User: The target is a DUF4326 domain-containing protein from Phaeodactylibacter sp.

Target sequence: MPKRIHRKTRYTKLPEGAVLVTRGSRWGNPFRLVEHGGEYTREESIRLYREYIIKKIREEPERYDLSLLRGKDLACSCKLEELCHGDVLLELANGPAFA

Starting nanobody, numbered sequentially along the chain: QVQLQESGGGLVQSGGSLRLSCAASRNIIFPYLMGWYRQAPGNQRELVASIDVFERANYVDSVKGRFTISRDIAENTVYLQMNSLNPEDTAVYYCKGRSFLRGRMDDYWGKGTQVTVSS

A model of the two together, with the target as the first chain:
């Protein structure tokens, strides 16, 4: 089953086939947390991210193609014990309709 | 943790309409798949309708054309519009959410709301 990978630094070697979903990628979360200088709690950021990314997928399906993520481990900077936008992407890419 | 609250149940005459609502807490991620189930006395709980985050809906045959499931993304709420009700629709209606976060399937149930259709 695809999973999140915690990438401690940008130099961490990723397992074969893993996809980066960090801030610099098209999949990045623009709703920055308060602890990172933004205005959102973690729950708010992730809720807003889901609405945002669904809209992006609908409006720009070639750029935000979930098939690029399906079955792939997703790497982000968030700790594994914390919910993050990568968990949203795993759900969207590997949900029942896309399994 | 997801908390689901149903509302809109009640007593209605045959041929009437009701609209059920199911709200998730605004600070909680809305489940990927939302649905309505119902259970009449002596029966198993059965699926009525479901909707996913892309607003793709499915219905059991007995309610097609009469019931409509929809969602309000901004309010984290799912609705079931029930038209042309008949006494066989009498049941407790449960909202269910299913998520696939953190690499696991989790199911969440509301407490239920009674719908009674009089002849």
């Amino acid at each position: 089953m695809p999973k999140r990978i915690h990438r401690k630094t940008r130099y961490t070697k990723l397992p074969e086939g893993a996809v980066l979903v960090t801030r610099g990628s098209r999949w990045g979360n623009p709703f920055r947390l308060v602890e990172h200088g933004g205005e959102y709690t973690r729950e708010e950021s992730i809720r807003l991210y889901r609405e945002y990314i669904i809209k992006k997928i609908r409006e720009e399906p070639e750029r935000y193609d979930l098939s690029l993520l399906r079955g792939k481990d997703l790497a982000c900077s968030c700790k594994l014990e914390e919910l993050c936008h990568g968990d949203v992407l795993l759900e969207l890419a590997n949900g029942p309709a896309f399994a | 943790q997801v908390q689901l609250q149903e509302s809109g149940g009640g007593l209605v005459q045959s041929g009437g309409s009701l609209r059920l609502s199911c709200a998730a807490s605004r600070n909680i991620i809305f489940p990927y798949l939302m649905g309505w189930y119902r259970q009449a006395p002596g029966n198993q709980r059965e699926l009525v309708a479901s909707i996913d985050v892309f607003e793709r809906a499915n219905y059991v045959d007995s309610v097609k054309g009469r019931f409509t499931i929809s969602r309000d993304i901004a309010e984290n709420t799912v609705y079931l519009q029930m038209n042309s009700l008949n006494p066989e629709d009498t049941a407790v209606y449960y909202c269910k959410g299913r998520s696939f976060l953190r690499g696991r399937m989790d199911d969440y149930w509301g407490k239920g709301t009674q719908v009674t259709v009089s002849s």

Every structure and binding outcome here is predicted by computation, not measured.

Would you expect Arg26Glu to help this binder engage the target?

Model: No, it should hinder engagement. Arg26, in the binder's CDR1, makes a backbone hydrogen bond to target Arg47, while glutamate holds no lasting contact. Opposite charges might be expected to attract, but no salt bridge forms.

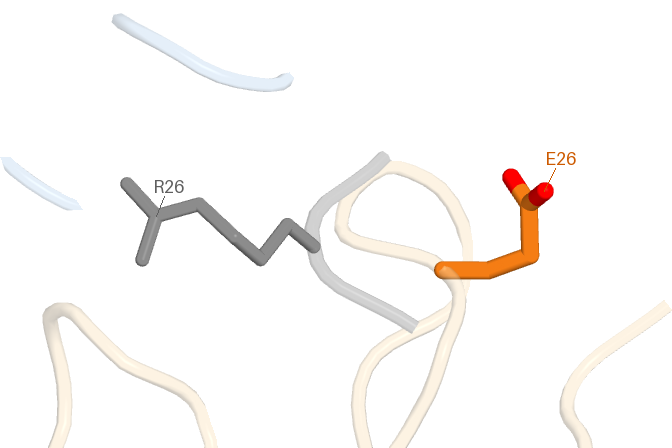
Arg26Glu, with the old binder overlaid on the new pose and no target residue near enough to draw; close-ups show old side chains in gray, new in orange and target residues in blue. Throughout, dashed lines are the polar contacts of just the one model drawn; only those that persist from model to model count as bonds in the text.

User: Does combining Leu101Arg, Arg102Val and Gly103Ile reduce predicted affinity?

Model: Yes, predicted affinity drops sharply. In the binder's CDR3, Leu101 rests against target Leu83, Asp87 and Glu91, Arg102 hydrogen-bonds to the backbone of target Glu81, and Gly103 has no stable contact. The variant cannot be placed reliably, so no one swap can be blamed.

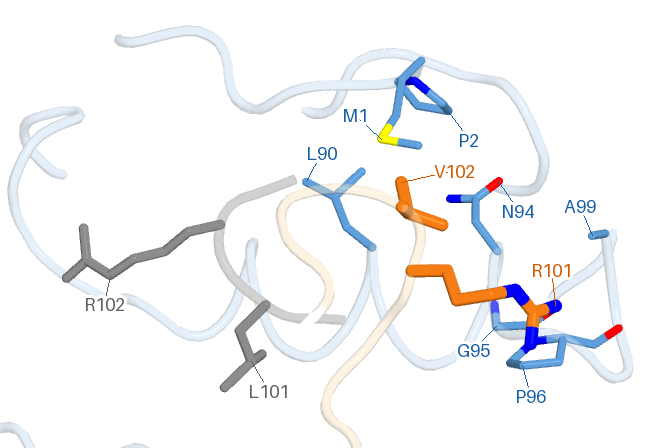
Leu101Arg and Arg102Val, overlaid on the parent's pose, with target residues including Met1, Leu90 and Asn94.

User: Do Tyr32Pro, Glu55Arg and Leu101Asn together do anything to binding?

Model: Yes, they greatly weaken predicted binding and leave the binding mode uncertain. The swaps remove the binder ring lying against target Glu91 and Leu92, put a positive charge where Glu55 grazes target Arg58, and make the leucine beside target Leu83 polar. Any of these could contribute.

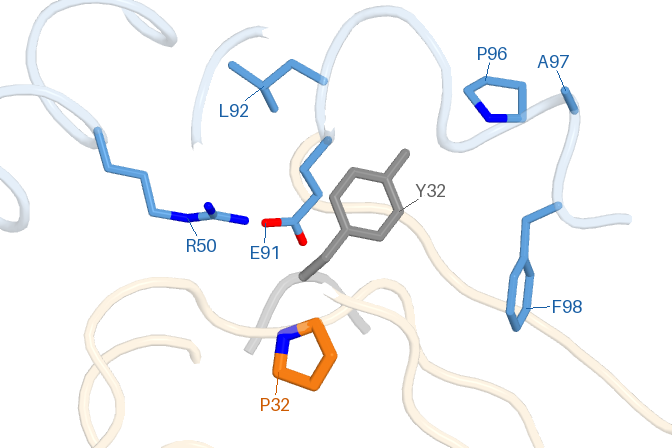
Tyr32Pro, with target residues including Glu91, Leu92 and Pro96.

User: Predict the direction in which Ile29Gln with Arg102Lys shifts affinity.

Model: Downward; predicted affinity drops. The binder's Ile29 sits against target Ile46 and Leu83, hydrophobic neighbors that may suit glutamine poorly. Lysine keeps Arg102's charge but has fewer hydrogen-bond donors. Without a dependable model of the complex, their effects remain unclear.

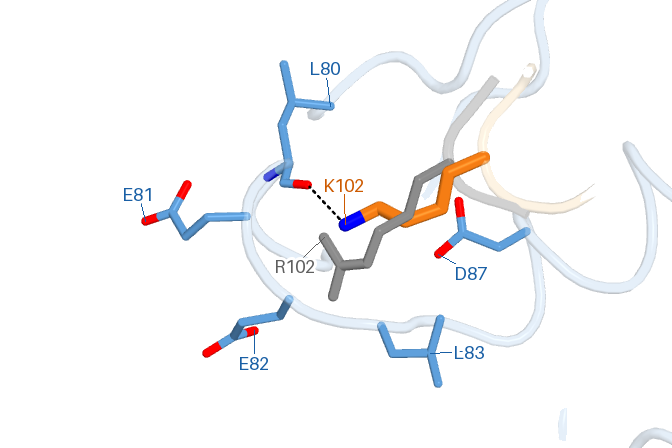
Arg102Lys, with target Leu80 through Leu83 and Asp87.

User: Say whether Phe30Thr hurts or helps binding.

Model: It hurts, by prediction. This CDR1 position keeps its backbone hydrogen bond to target Arg50, and the binder's Arg102 even gains contacts with target Leu80 and Asp87. The contacts don't explain the decline.

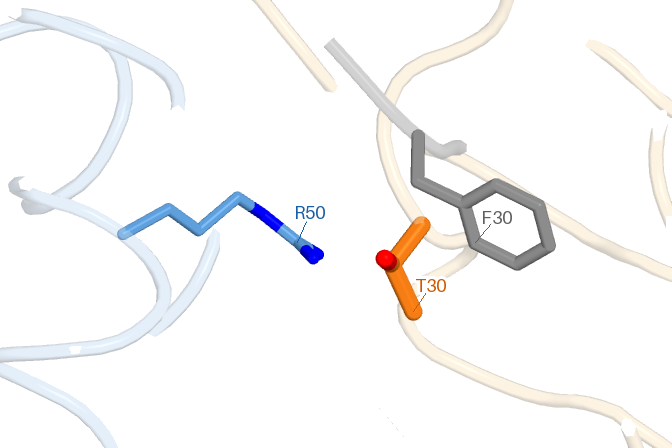
Phe30Thr, with target Arg50.

User: Is a design with Lys96Ile and Phe100Leu predicted to bind weaker than the parent sequence, or stronger?

Model: Much stronger, by prediction. Both sit in CDR3. Lys96 has no settled partner, whereas isoleucine lies against target Phe98, as the binder's Leu47 now does too. Leu100 keeps the backbone hydrogen bond to target Glu91 and trades target Pro96 for Met1 and Asn94, while the binder's Tyr32 gains a hydrogen bond to that proline's backbone.

Replacing a charge with hydrocarbon plausibly makes a better seat for the target's aromatic ring, though neither swap is tested alone. This design becomes the parent sequence.

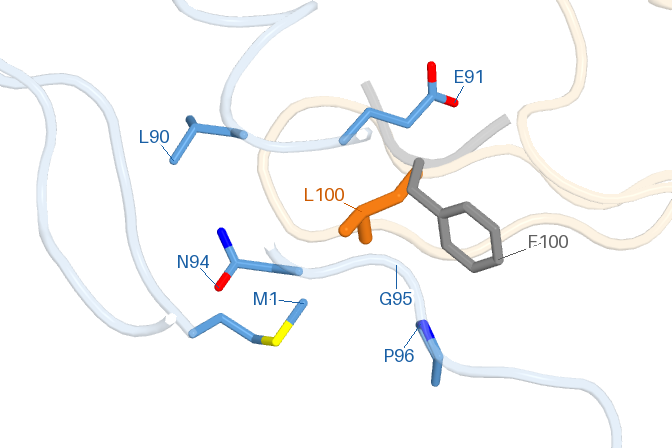
Phe100Leu, with target residues including Met1, Glu91, Asn94 and Pro96.

User: Would you expect Arg26Glu, Leu33Phe and Leu100Arg to help engagement?

Model: No, they should hinder it badly, and no trustworthy pose emerges. Glutamate would relieve the like-charge pairing that binder Arg26 now has with target Arg47. But phenylalanine may crowd Leu33's place against target Ala97 and Phe98, and arginine puts a charge where Leu100 meets target Met1, Glu91 and Asn94.

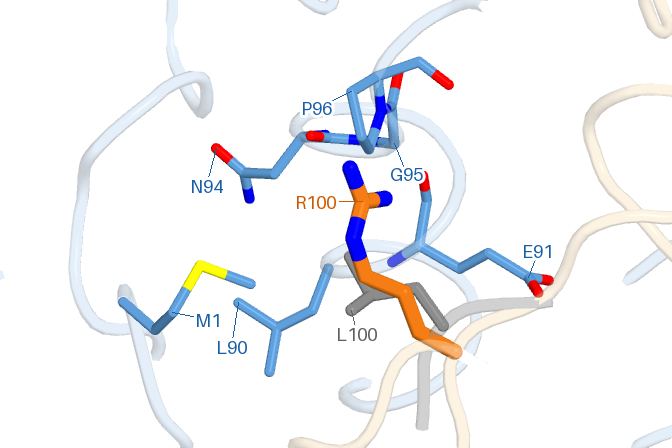
Leu100Arg, overlaid on the parent's pose, with target residues including Met1, Glu91 and Asn94.

User: Does Gly103Val reduce modelled affinity?

Model: Yes, the predicted loss is large. The binder's glycine only brushes target Met1, and valine finds no steady partner. Contacts also change in CDR1, where Ile28 leaves target Glu43 and Leu83. Glycine may permit a CDR3 backbone shape that branched valine resists.

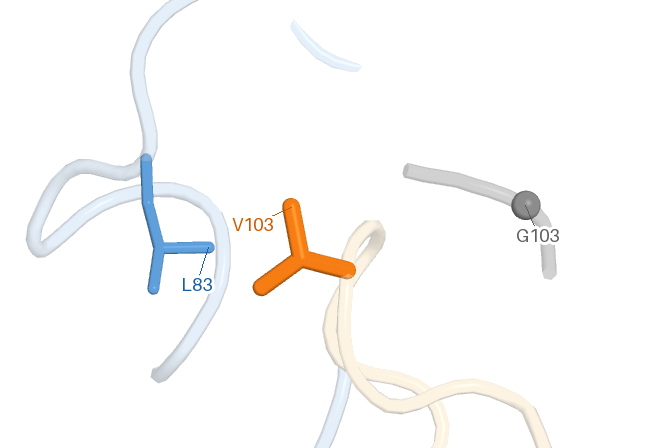
Gly103Val, with the old binder overlaid on the new pose, and target Leu83.

User: Does Phe30Leu do anything to binding?

Model: Yes, it weakens it in the prediction. In this parent the binder's Phe30 lies against target Arg50, which leucine hardly reaches. A flat ring may suit that arginine better in this arrangement of the loop.

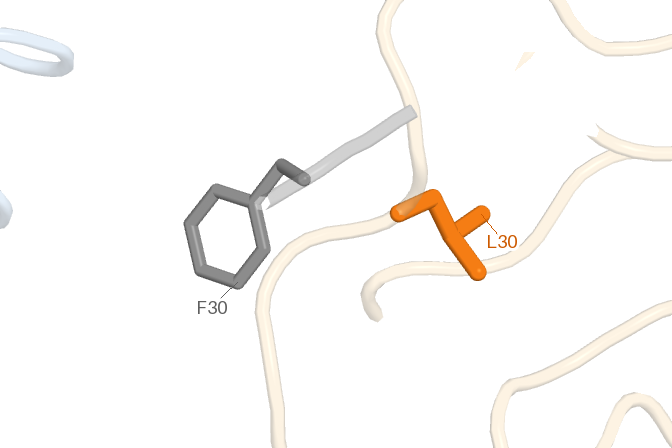
Phe30Leu, with the old binder overlaid on the new pose and no target residue near enough to draw.

User: Which way do Tyr32Phe, Leu33Phe and Glu55Asp shift predicted affinity?

Model: Downward; affinity is expected to fall steeply. The binder shifts on the target. Without its hydroxyl, binder residue 32 moves toward target Arg50, Val88 and Leu92, and its hydrogen bond to target Pro96 is gone. Phe33 exchanges target Ala97 and Phe98 for Pro96, and the shorter Asp55 loses the salt bridge to target Arg58. Even conservative swaps can together disturb an interface.

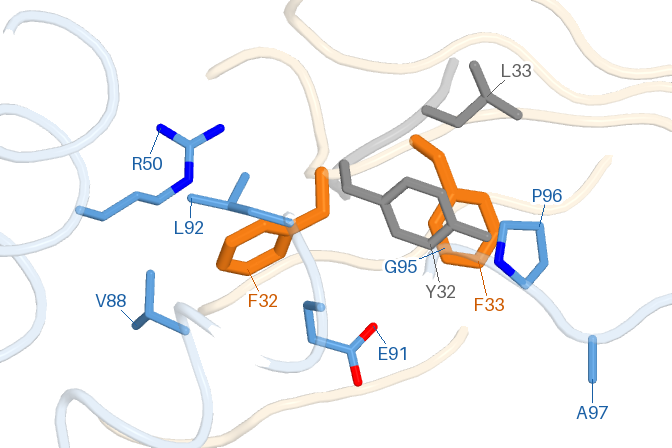
Tyr32Phe and Leu33Phe, with target residues including Arg50, Glu91, Leu92 and Pro96.

User: Does Arg102Ser hurt or help?

Model: It is predicted to hurt a great deal. Despite sitting near the like charge of target Arg4, the binder's arginine hydrogen-bonds to the backbone of target Glu81 and Glu82. Serine merely skims target Leu83 and Asp87, and is probably too short to hold this acidic loop.

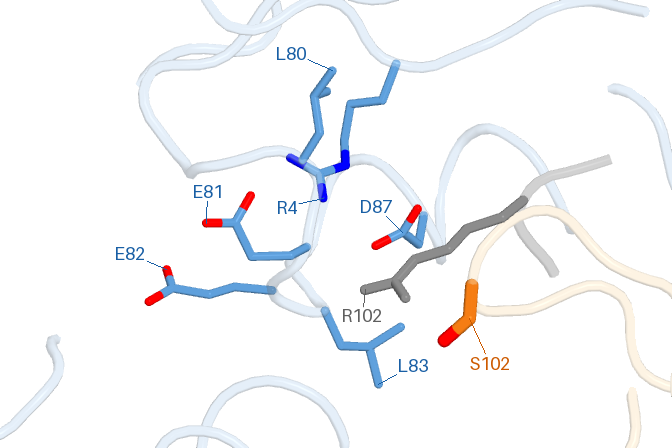
Arg102Ser, with target Arg4, Leu80 through Leu83 and Asp87.

User: Is the Ser50Thr design expected to bind weaker than the parent sequence, or stronger?

Model: Much weaker, the prediction suggests. Either residue at this CDR2 position touches target Phe98, but with threonine the binder's Leu47 loses contact with that ring. The extra methyl group may crowd a snug pocket.

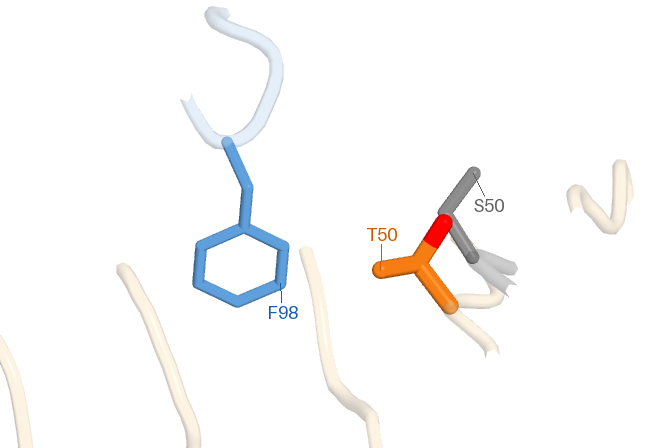
Ser50Thr, with target Phe98.

User: Would you expect Pro31Phe to help engagement?

Model: Yes, it should help. Proline has no regular contact, and phenylalanine only grazes target Arg50. Nearby, however, the binder's Ile29 gains a backbone hydrogen bond to target Arg50 and settles against Glu51, while binder Ile28 leaves target Glu43 and Leu83. Removing the rigid proline may let CDR1 reseat. This is the new parent sequence.

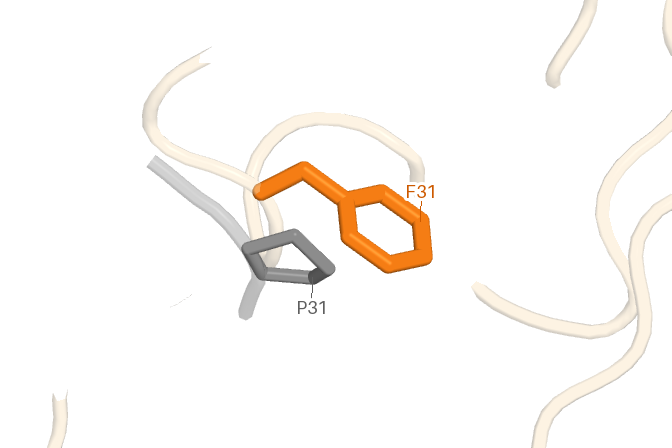
Pro31Phe, with no target residue near enough to draw.

User: Does Val53Tyr with Ile96Phe reduce computed affinity?

Model: Yes, predicted affinity falls heavily. The binder's Val53 meets target Ile54, and its Ile96 meets target Phe98. Aromatic rings may overfill one or both sites, but the variant's placement is too uncertain to tell.

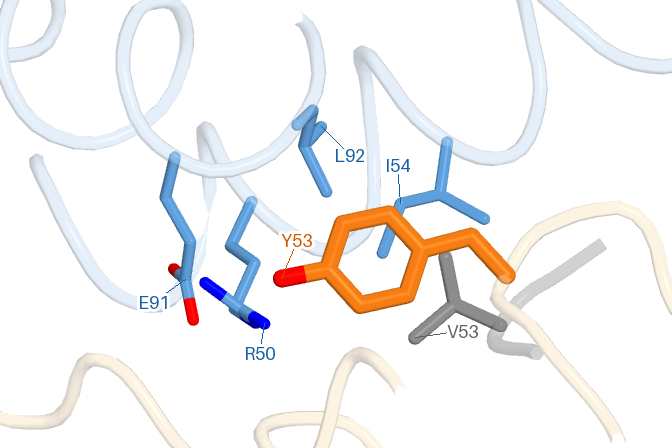
Val53Tyr, overlaid on the parent's pose, with target Arg50, Ile54, Glu91 and Leu92.

User: Do Phe30Thr, Leu33Ile and Asp106Ser do anything to binding?

Model: Yes, they strengthen predicted binding. Thr30 loses the backbone hydrogen bond to target Arg50 and only lightly touches it and Glu91. Ile33 keeps leucine's contacts with target Ala97 and Phe98, and binder position 106 has no stable contact before or after. Binder Leu101 gains target Asp87, while binder Arg102 loosens from Leu83 and Asp87.

These contacts don't clearly explain the gain. Phe30Thr alone is unfavorable in the starting design, so either its context matters or the other swaps outweigh it. All three enter the parent sequence.

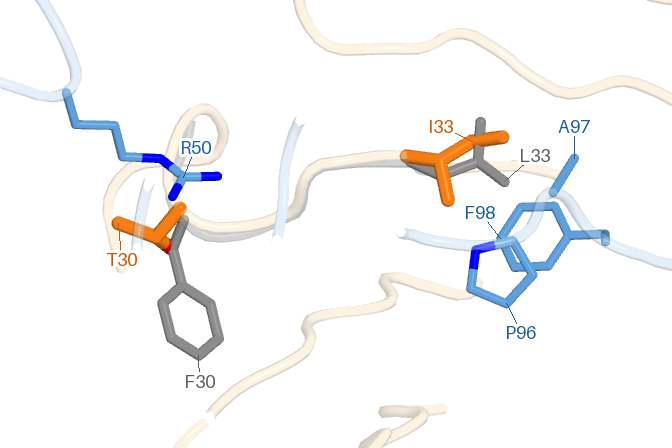
Leu33Ile and Phe30Thr, with target Arg50, Pro96, Ala97 and Phe98.

User: Predict the direction in which Arg102Lys alone shifts affinity.

Model: Neither direction; predicted affinity is about unchanged. The binder's arginine now makes only glancing contact with the target loop. Lysine hydrogen-bonds to the backbone of target Leu80 and Glu82 and forms a salt bridge with Asp87, but approaches positive Arg4, which may offset those gains. The parent keeps arginine. This tolerance hints that Ile29Gln drives the earlier paired loss, although the parents differ.

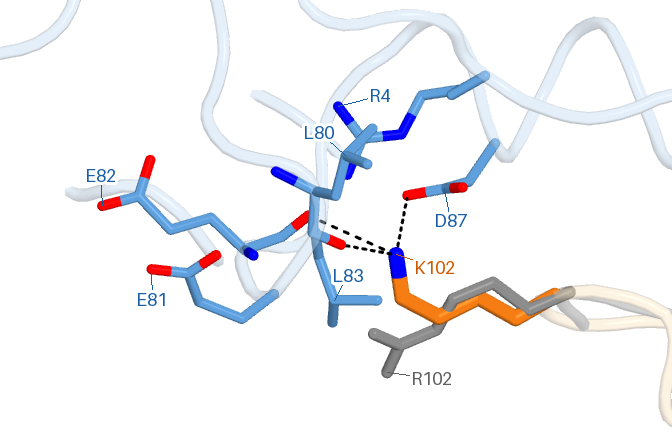
Arg102Lys, with target Arg4, Leu80 through Leu83 and Asp87.

User: Which design comes out best overall?

Model: The one carrying Phe30Thr, Pro31Phe, Leu33Ile, Lys96Ile, Phe100Leu and Asp106Ser. It is predicted to bind far better than the start, with a confidently modelled interface.

Its sequence is: QVQLQESGGGLVQSGGSLRLSCAASRNIITFYIMGWYRQAPGNQRELVASIDVFERANYVDSVKGRFTISRDIAENTVYLQMNSLNPEDTAVYYCIGRSLLRGRMSDYWGKGTQVTVSS

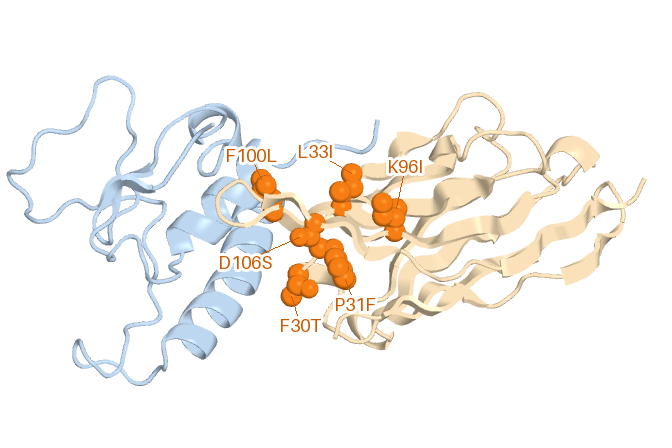
The whole final complex, with the target pale blue, the binder pale orange and side chains that differ from the start as orange spheres.

User: What does this target want from a binder?

Model: The predictions favor a close-fitting, largely hydrophobic pocket for target Phe98, built from binder Ile33, Tyr37, Leu47, Ser50, Ile96 and Arg98. Position 50 does better as serine than threonine, and designs with phenylalanine at 33 or 96 fare poorly, though always alongside other swaps.

Beside that pocket, binder Tyr32 and Arg98 hydrogen-bond to the target backbone at Pro96, and leucines at 100 and 101 cover target Glu91, Leu83 and Asp87. In CDR2, hydrophobic Val53 and Phe54 meet target Ile54, with the ring also reaching Ile57 and Leu66, while Glu55 has the length and charge to pair with target Arg58. Binder Ile29 holds CDR1 against target Arg50 and Glu51.

The predictions also favor phenylalanine over proline at binder position 31, a long positive side chain at 102 and glycine at 103. They argue against crowding the pocket, cutting 102 down to serine and, less certainly, making the CDR3 leucines polar or charged.